A binder at this site on the transcriptional regulator MraZ faced a mixed chemical problem: acidic side chains along a strand and loop, basic ones nearby, and a small patch of leucine and proline. Charged groups give up water reluctantly, so covering them generally requires polar partners.

The target sequence was: MFGGVSTLNLDSKGRLAIPARHREVLSAHCAGKLVITVEPAGCLLIYPEPDWIPVRDKLNQLSGAQTQIRRVIVGHAEETDMDNAGRVLIPPRLRQIAGLDKEVALVGMGNKFELWDDARWAAQTANVLAIDPAELAQQMQGIVL

The starting 70-residue minibinder was: SPPPDADLSPAERRRRRRRRRRELEANLRLYRRKRAENRAEPGAGSERGREWDAYYTDMIQETREQLRAL

Structure prediction before any mutation:
Amino acid sequence: MFGGVSTLNLDSKGRLAIPARHREVLSAHCAGKLVITVEPAGCLLIYPEPDWIPVRDKLNQLSGAQTQIRRVIVGHAEETDMDNAGRVLIPPRLRQIAGLDKEVALVGMGNKFELWDDARWAAQTANVLAIDPAELAQQMQGIVL
Amino acid sequence: SPPPDADLSPAERRRRRRRRRRELEANLRLYRRKRAENRAEPGAGSERGREWDAYYTDMIQETREQLRAL
Repeated sequence: MFGGVSTLNLDSKGRLAIPARHREVLSAHCAGKLVITVEPAGCLLIYPEPDWIPVRDKLNQLSGAQTQIRRVIVGHAEETDMDNAGRVLIPPRLRQIAGLDKEVALVGMGNKFELWDDARWAAQTANVLAIDPAELAQQMQGIVL
Repeated sequence: SPPPDADLSPAERRRRRRRRRRELEANLRLYRRKRAENRAEPGAGSERGREWDAYYTDMIQETREQLRAL
């Protein structure tokens, strides 16, 4: 459903202008209804609401040591709407947690987006490209590129 | 991106203005609904609730100004 990386700027109110290629899909799929939450690796997750619900339900079924992870991911979840100009507010608390400032990377991840500080996304890319080829092959567990 | 207004015919400029008015009116309805929902929540008085209230209040005011300027 969603793929590719878009380098964008948050506006002075902390809004993200969703790229045009995604707006029609979001309007048709979820009527612009989104859920934004934290990802423990240091980005935000942006789900269409229909795709968030099964993830939330699975997270709410976790027990034991995983309960604290669930509390953070579900507890920080904010329901929001893409407005009729394709803009979405990234709430201040979520911007603070993810270290977002002005320049961000919106990363399509199939049924969701990740939203990263752009410099931190560049660091993620650099870290992966620096993995030794033999170690990368081991980590890929037989997936051939 | 839409073309600059200078490149549009008078009819095209009127059509663009009508489309923008509809978009602003839809946004105004959205922001008013979201503010009302937030005010009805048990946590409306919390820091989070006040932050959302301030945001939607600002959006309502800005959208009304944009509608008036059309």

On the binder's first helix, Asn27, Leu30, Tyr31 and Lys34 met the target's Asp81, Asp83 and Asn84. The second helix reached from the target's Glu78 across Leu89 to Lys13. All structures and outcomes here were computed, not measured. Each round made swaps in the parent, the best design up to that point.

Round 1 tried Leu30Ala/Asp58Glu, which ranked far lower. Leu30 had rested against the target's Asp81 and Asp83, and Asp58 had formed a salt bridge with its Lys13. Alanine may have left a gap, but the variant could not be placed reliably.

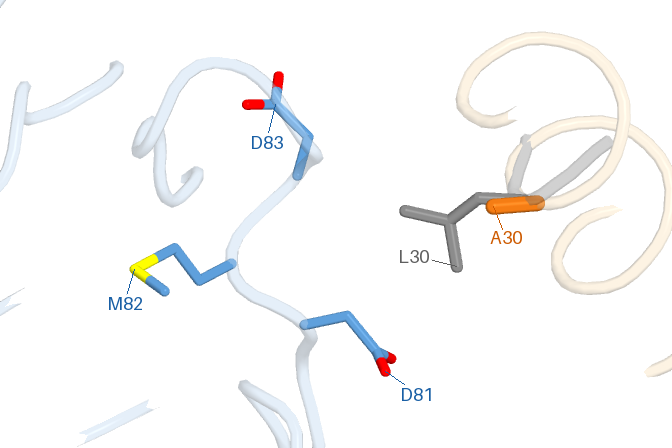
Leu30Ala on the parent's pose near Asp81 and Asp83, with the old side chain gray, the new one orange and target residues blue. In every panel, a dashed line is a polar contact in that particular model; a bond that most other predictions lack is treated as absent in the text.

In round 2, Leu30Lys/Trp52Lys was predicted to destabilize the complex severely, and no dependable pose emerged. Trp52 had hydrogen-bonded to the target's Glu78 and covered its Leu89 and Pro91. Positive charges near the target's acids apparently could not replace the two hydrophobic side chains.

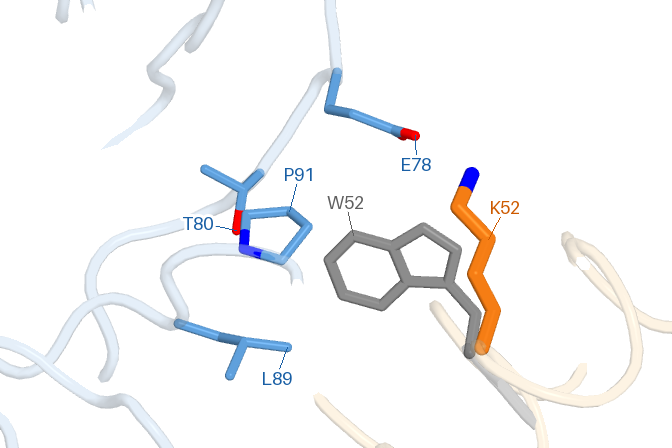
Trp52Lys on the parent's pose, near target Glu78, Leu89 and Pro91.

With Trp52Leu/Met59Phe in round 3, the modelled interface improved greatly. Leu52 only grazed the target's Glu78 and Leu89, but Phe59 reached its Lys13, Arg15 and Leu89, where methionine had met only Lys13. Binder Glu51 and Tyr55 also settled against target Pro92, and Tyr55 gained a hydrogen bond to target Arg95. An aromatic ring plausibly suited the leucine and long basic side chains, while shrinking residue 52 may have let the helix reseat. Neither swap was tested alone, and both entered the new parent.

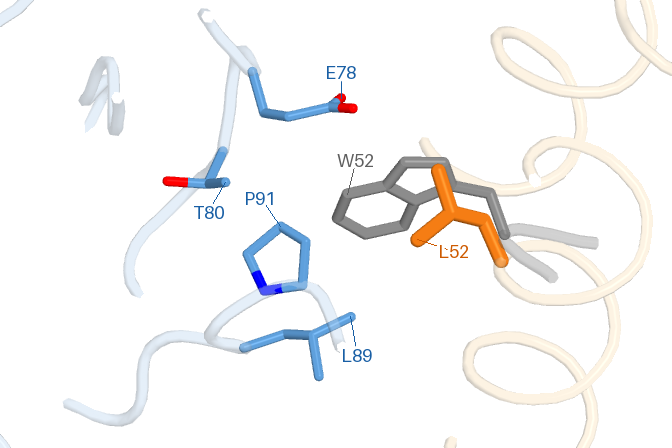
Trp52Leu beside target Glu78, Leu89 and Pro91.

Leu30Met/Phe59Met, in round 4, ranked far below this parent. Met30 still touched the target's Asp81 and Asp83, whereas Met59 kept only its Lys13, and binder Tyr55 lost target Pro92 and Arg95. These changes suggested that removing the ring was the costlier swap.

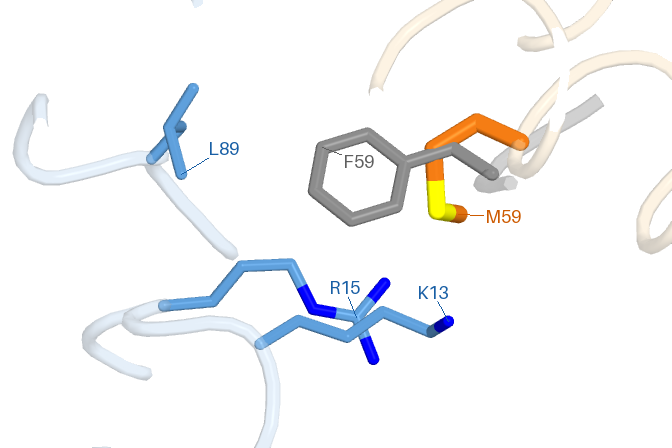
Phe59Met beside target Lys13, Arg15 and Leu89.

Round 5 brought Asn27Glu/Tyr55Phe, predicted to be very harmful, with no credible placement. Asn27 had hydrogen-bonded to the backbone and side chain of target Asn84, and glutamate added length and charge there. Phenylalanine lacked the hydroxyl that presumably engaged target Arg95. Either change could have mattered.

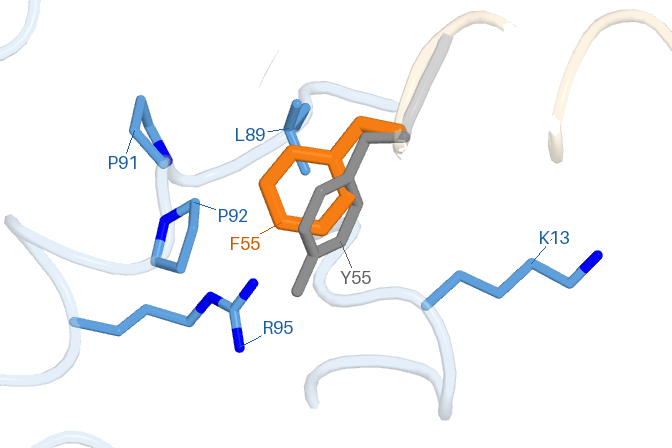
Tyr55Phe on the parent's pose, near target Leu89, Pro92 and Arg95.

Asn27Tyr/Glu62Trp ranked much lower in round 6, and its binding mode was uncertain. Glu62 had lain against the target's Lys13 and paired with its Arg15. Tryptophan could not supply that charge, and tyrosine may have been too bulky for the target's Asn84 loop.

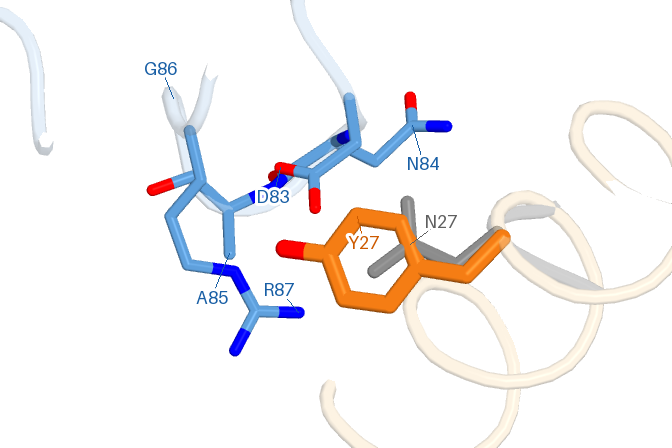
Asn27Tyr on the parent's pose, near target Asp83 and Asn84.

In round 7, Leu30Val/Phe59Trp was predicted to be strongly destabilizing. Without a trustworthy structure, the reasons remained tentative. Valine is shorter than leucine and less suited to helices, while tryptophan may have overfilled the space among the target's Lys13, Arg15 and Leu89.

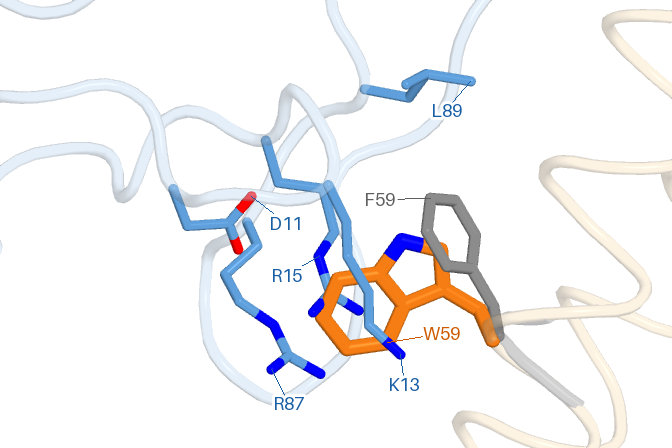
Phe59Trp on the parent's pose, near target Lys13, Arg15 and Leu89.

Round 8 tested Glu23Leu/Arg48Leu, and the design ranked far lower, with no well-defined pose. Glu23 had only brushed the target's Asn84, but Arg48 had formed a salt bridge with its Glu78. Losing that charge pair was one plausible cost.

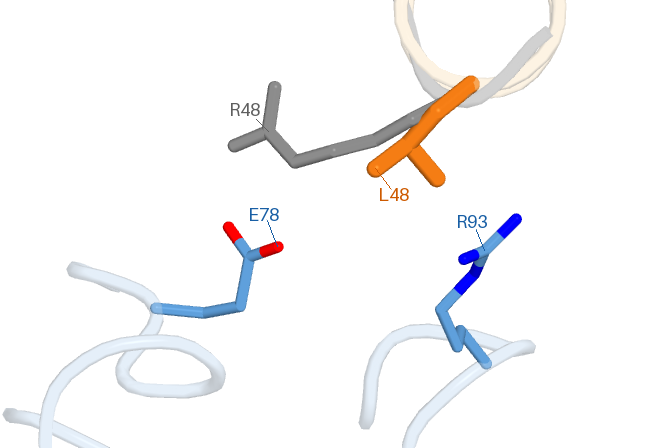
Arg48Leu on the parent's pose, near target Glu78 and Arg93.

After Arg48Lys/Asp58Glu in round 9, the modelled interface deteriorated sharply, although both charges were conserved. Lys48 touched the target's Glu78 without the former salt bridge, while Glu58 kept the bridge to its Lys13. Binder Tyr56 and Glu62 lost their packing against target Leu89 and Lys13, respectively. Side-chain geometry seemed to matter alongside charge.

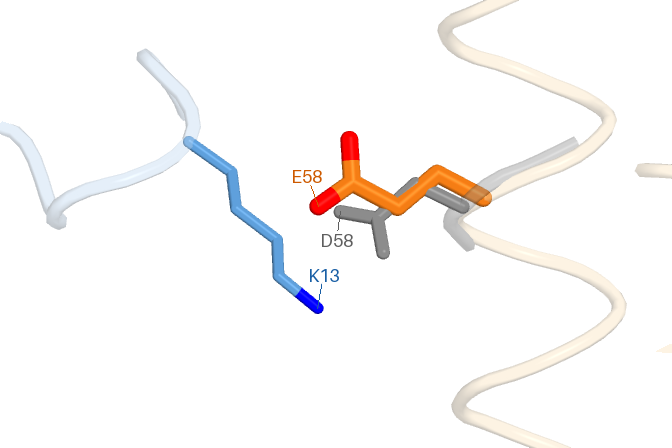
Asp58Glu beside target Lys13.

Asn27Met/Tyr55Glu followed in round 10 and was predicted to be highly harmful. The model could not settle on a placement. Methionine lacked the amide that had bonded to the target's Asn84, and glutamate was probably a poor substitute for a ring lying over its nonpolar Leu89 and Pro92.

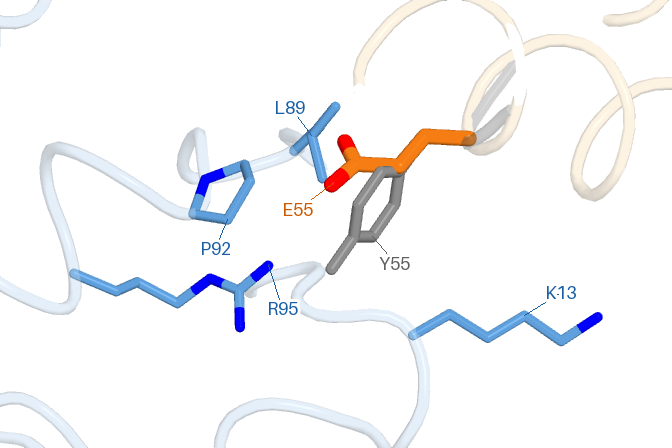
Tyr55Glu on the parent's pose, near target Leu89, Pro92 and Arg95.

In round 11, Ala26Gly/Leu52Arg ranked about level with the parent and was not kept. Gly26 made a backbone hydrogen bond to the target's Asn84, where alanine had simply packed, and Arg52 gained a salt bridge to its Glu78. However, binder Tyr55 lost its bond to target Arg95 and binder Tyr56 left target Leu89, perhaps cancelling the gains.

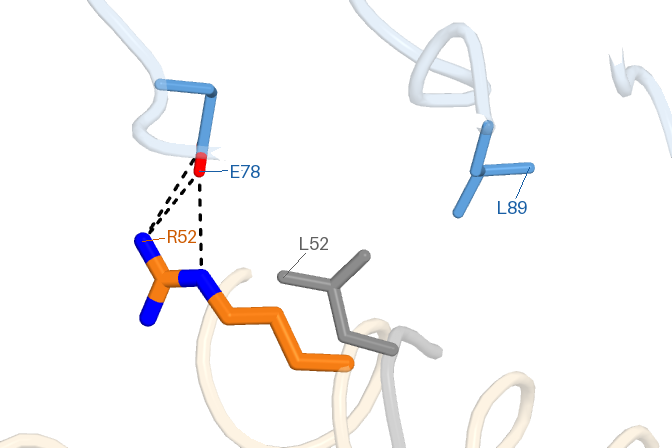
Leu52Arg beside target Glu78 and Leu89.

Leu30Phe/Gln66Glu ranked lower in round 12. Phe30 added the target's Met82 to leucine's contacts, while residue 66 had no consistent partner before or after. Binder Asn27 traded a hydrogen bond with target Asn84 for one with Asp83, and binder Tyr31 gained one to target Arg15, but Tyr56 lost its packing. The larger ring may have displaced its neighbours.

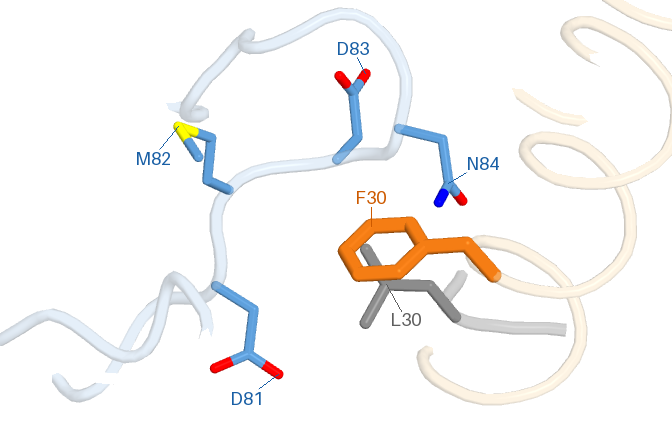
Leu30Phe beside target Asp81, Met82 and Asp83.

Round 13 introduced Pro3Leu/Asn27Asp, predicted to be essentially harmless, and the parent stayed unchanged. Loop position 3 made no lasting target contact in either form. Asp27 preserved the hydrogen bonds to the target's Asn84 despite sitting near its like-charged Asp83, probably because aspartate closely matches asparagine in shape.

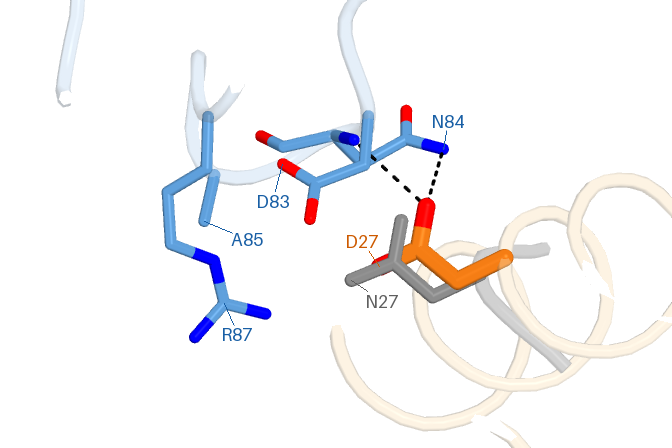
Asn27Asp beside target Asp83 and Asn84.

Ala26Lys/Asn27Glu, in round 14, ranked far lower and yielded no reliable arrangement. Both original residues had nestled against the target's Asn84. Since aspartate had been tolerated at 27, extra length at one or both positions seemed a likelier cause than negative charge alone.

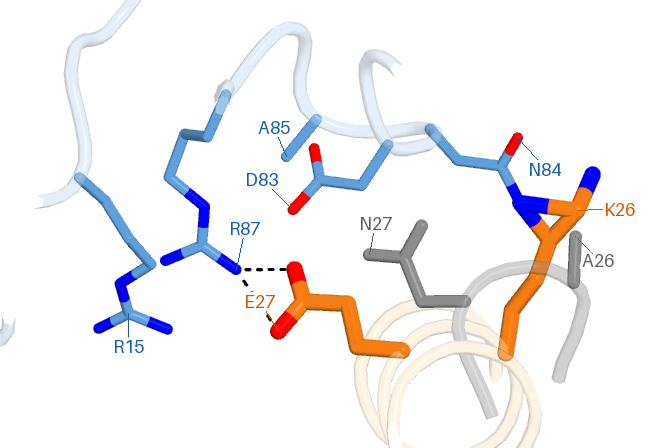
Ala26Lys/Asn27Glu with target Asp83, Asn84 and Ala85.

For Leu30Asn/Glu51Val in round 15, the prediction was a greatly destabilized complex of uncertain geometry. Asparagine offered less nonpolar surface than leucine had laid against the target's Asp81 and Asp83. Valine may have fallen short of its Pro92, which Glu51 had touched.

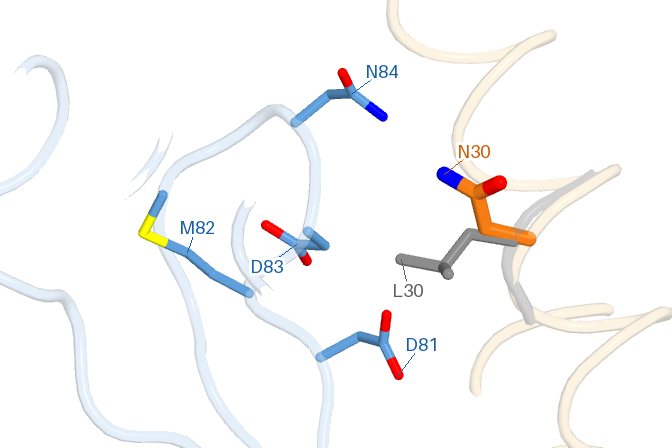
Leu30Asn on the parent's pose, near target Asp81 and Asp83.

Round 16 combined Phe59Leu/Gln66Ala, which ranked much lower and could not be positioned with confidence. Gln66 had lacked a steady target partner, so suspicion fell on losing the ring that had spanned the target's Lys13, Arg15 and Leu89.

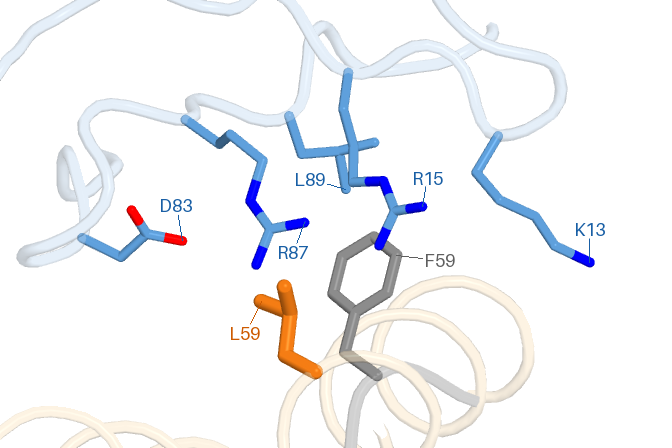
Phe59Leu with target Lys13, Arg15 and Leu89.

In round 17, Ala26Gly/Leu30Met ranked higher and became the parent. Met30 retained contact with the target's Asp81 and Asp83. Gly26 only skimmed its Asn84, but binder Glu23 now packed against that residue and made a backbone hydrogen bond to it. Removing a methyl group may have allowed a closer approach that flexible methionine accommodated. Each swap had appeared earlier with another partner and no gain, so neither could be credited alone.

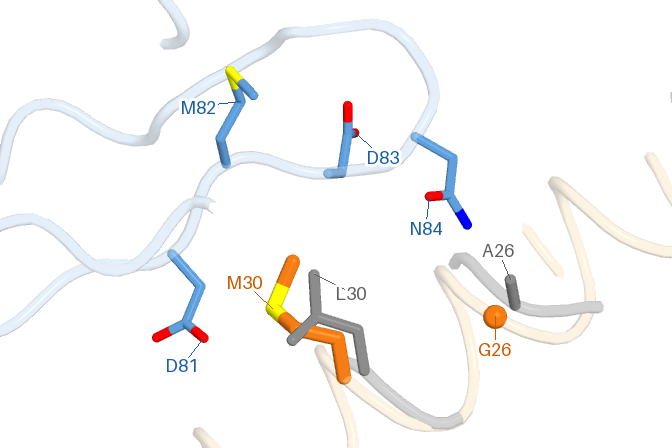
Ala26Gly/Leu30Met beside target Asp81, Asp83 and Asn84.

The best design overall carried Ala26Gly/Leu30Met/Trp52Leu/Met59Phe and ranked far higher than the start, with a confidently predicted interface. Its sequence was: SPPPDADLSPAERRRRRRRRRRELEGNLRMYRRKRAENRAEPGAGSERGRELDAYYTDFIQETREQLRAL

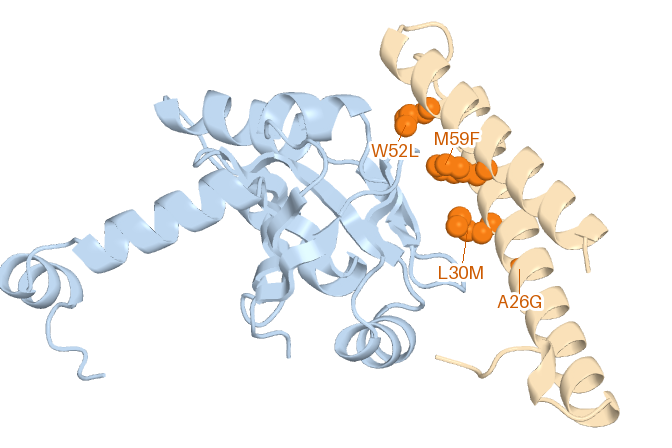
The final complex, with the target pale blue, the binder pale orange and side chains that differ from the start as orange spheres.

On the binder's first helix, the predictions favored small residues facing the target's Asn84 loop: glycine or alanine at 26 and a short hydrogen-bonding asparagine or aspartate at 27. They preferred methionine or leucine at 30, against the target's Asp81 and Asp83, with binder Tyr31, Arg33 and Lys34 supplying polar partners for those acids.

On the second helix, they favored phenylalanine at 59, together with leucine at 52, and tyrosine at 55 to cover the target's Leu89 and Pro92 and bond to its Arg95. Salt bridges flanked these rings, from binder Arg48 to target Glu78 and from binder Asp58 and Glu62 to the target's Lys13 and Arg15 patch.

Because swaps came in pairs, the warnings were tentative. The predictions disfavored long side chains at 26 and 27, short, polar or aromatic ones at 30, and replacements for Tyr55 or Phe59. They also argued against disturbing the salt bridges, even with residues of the same charge.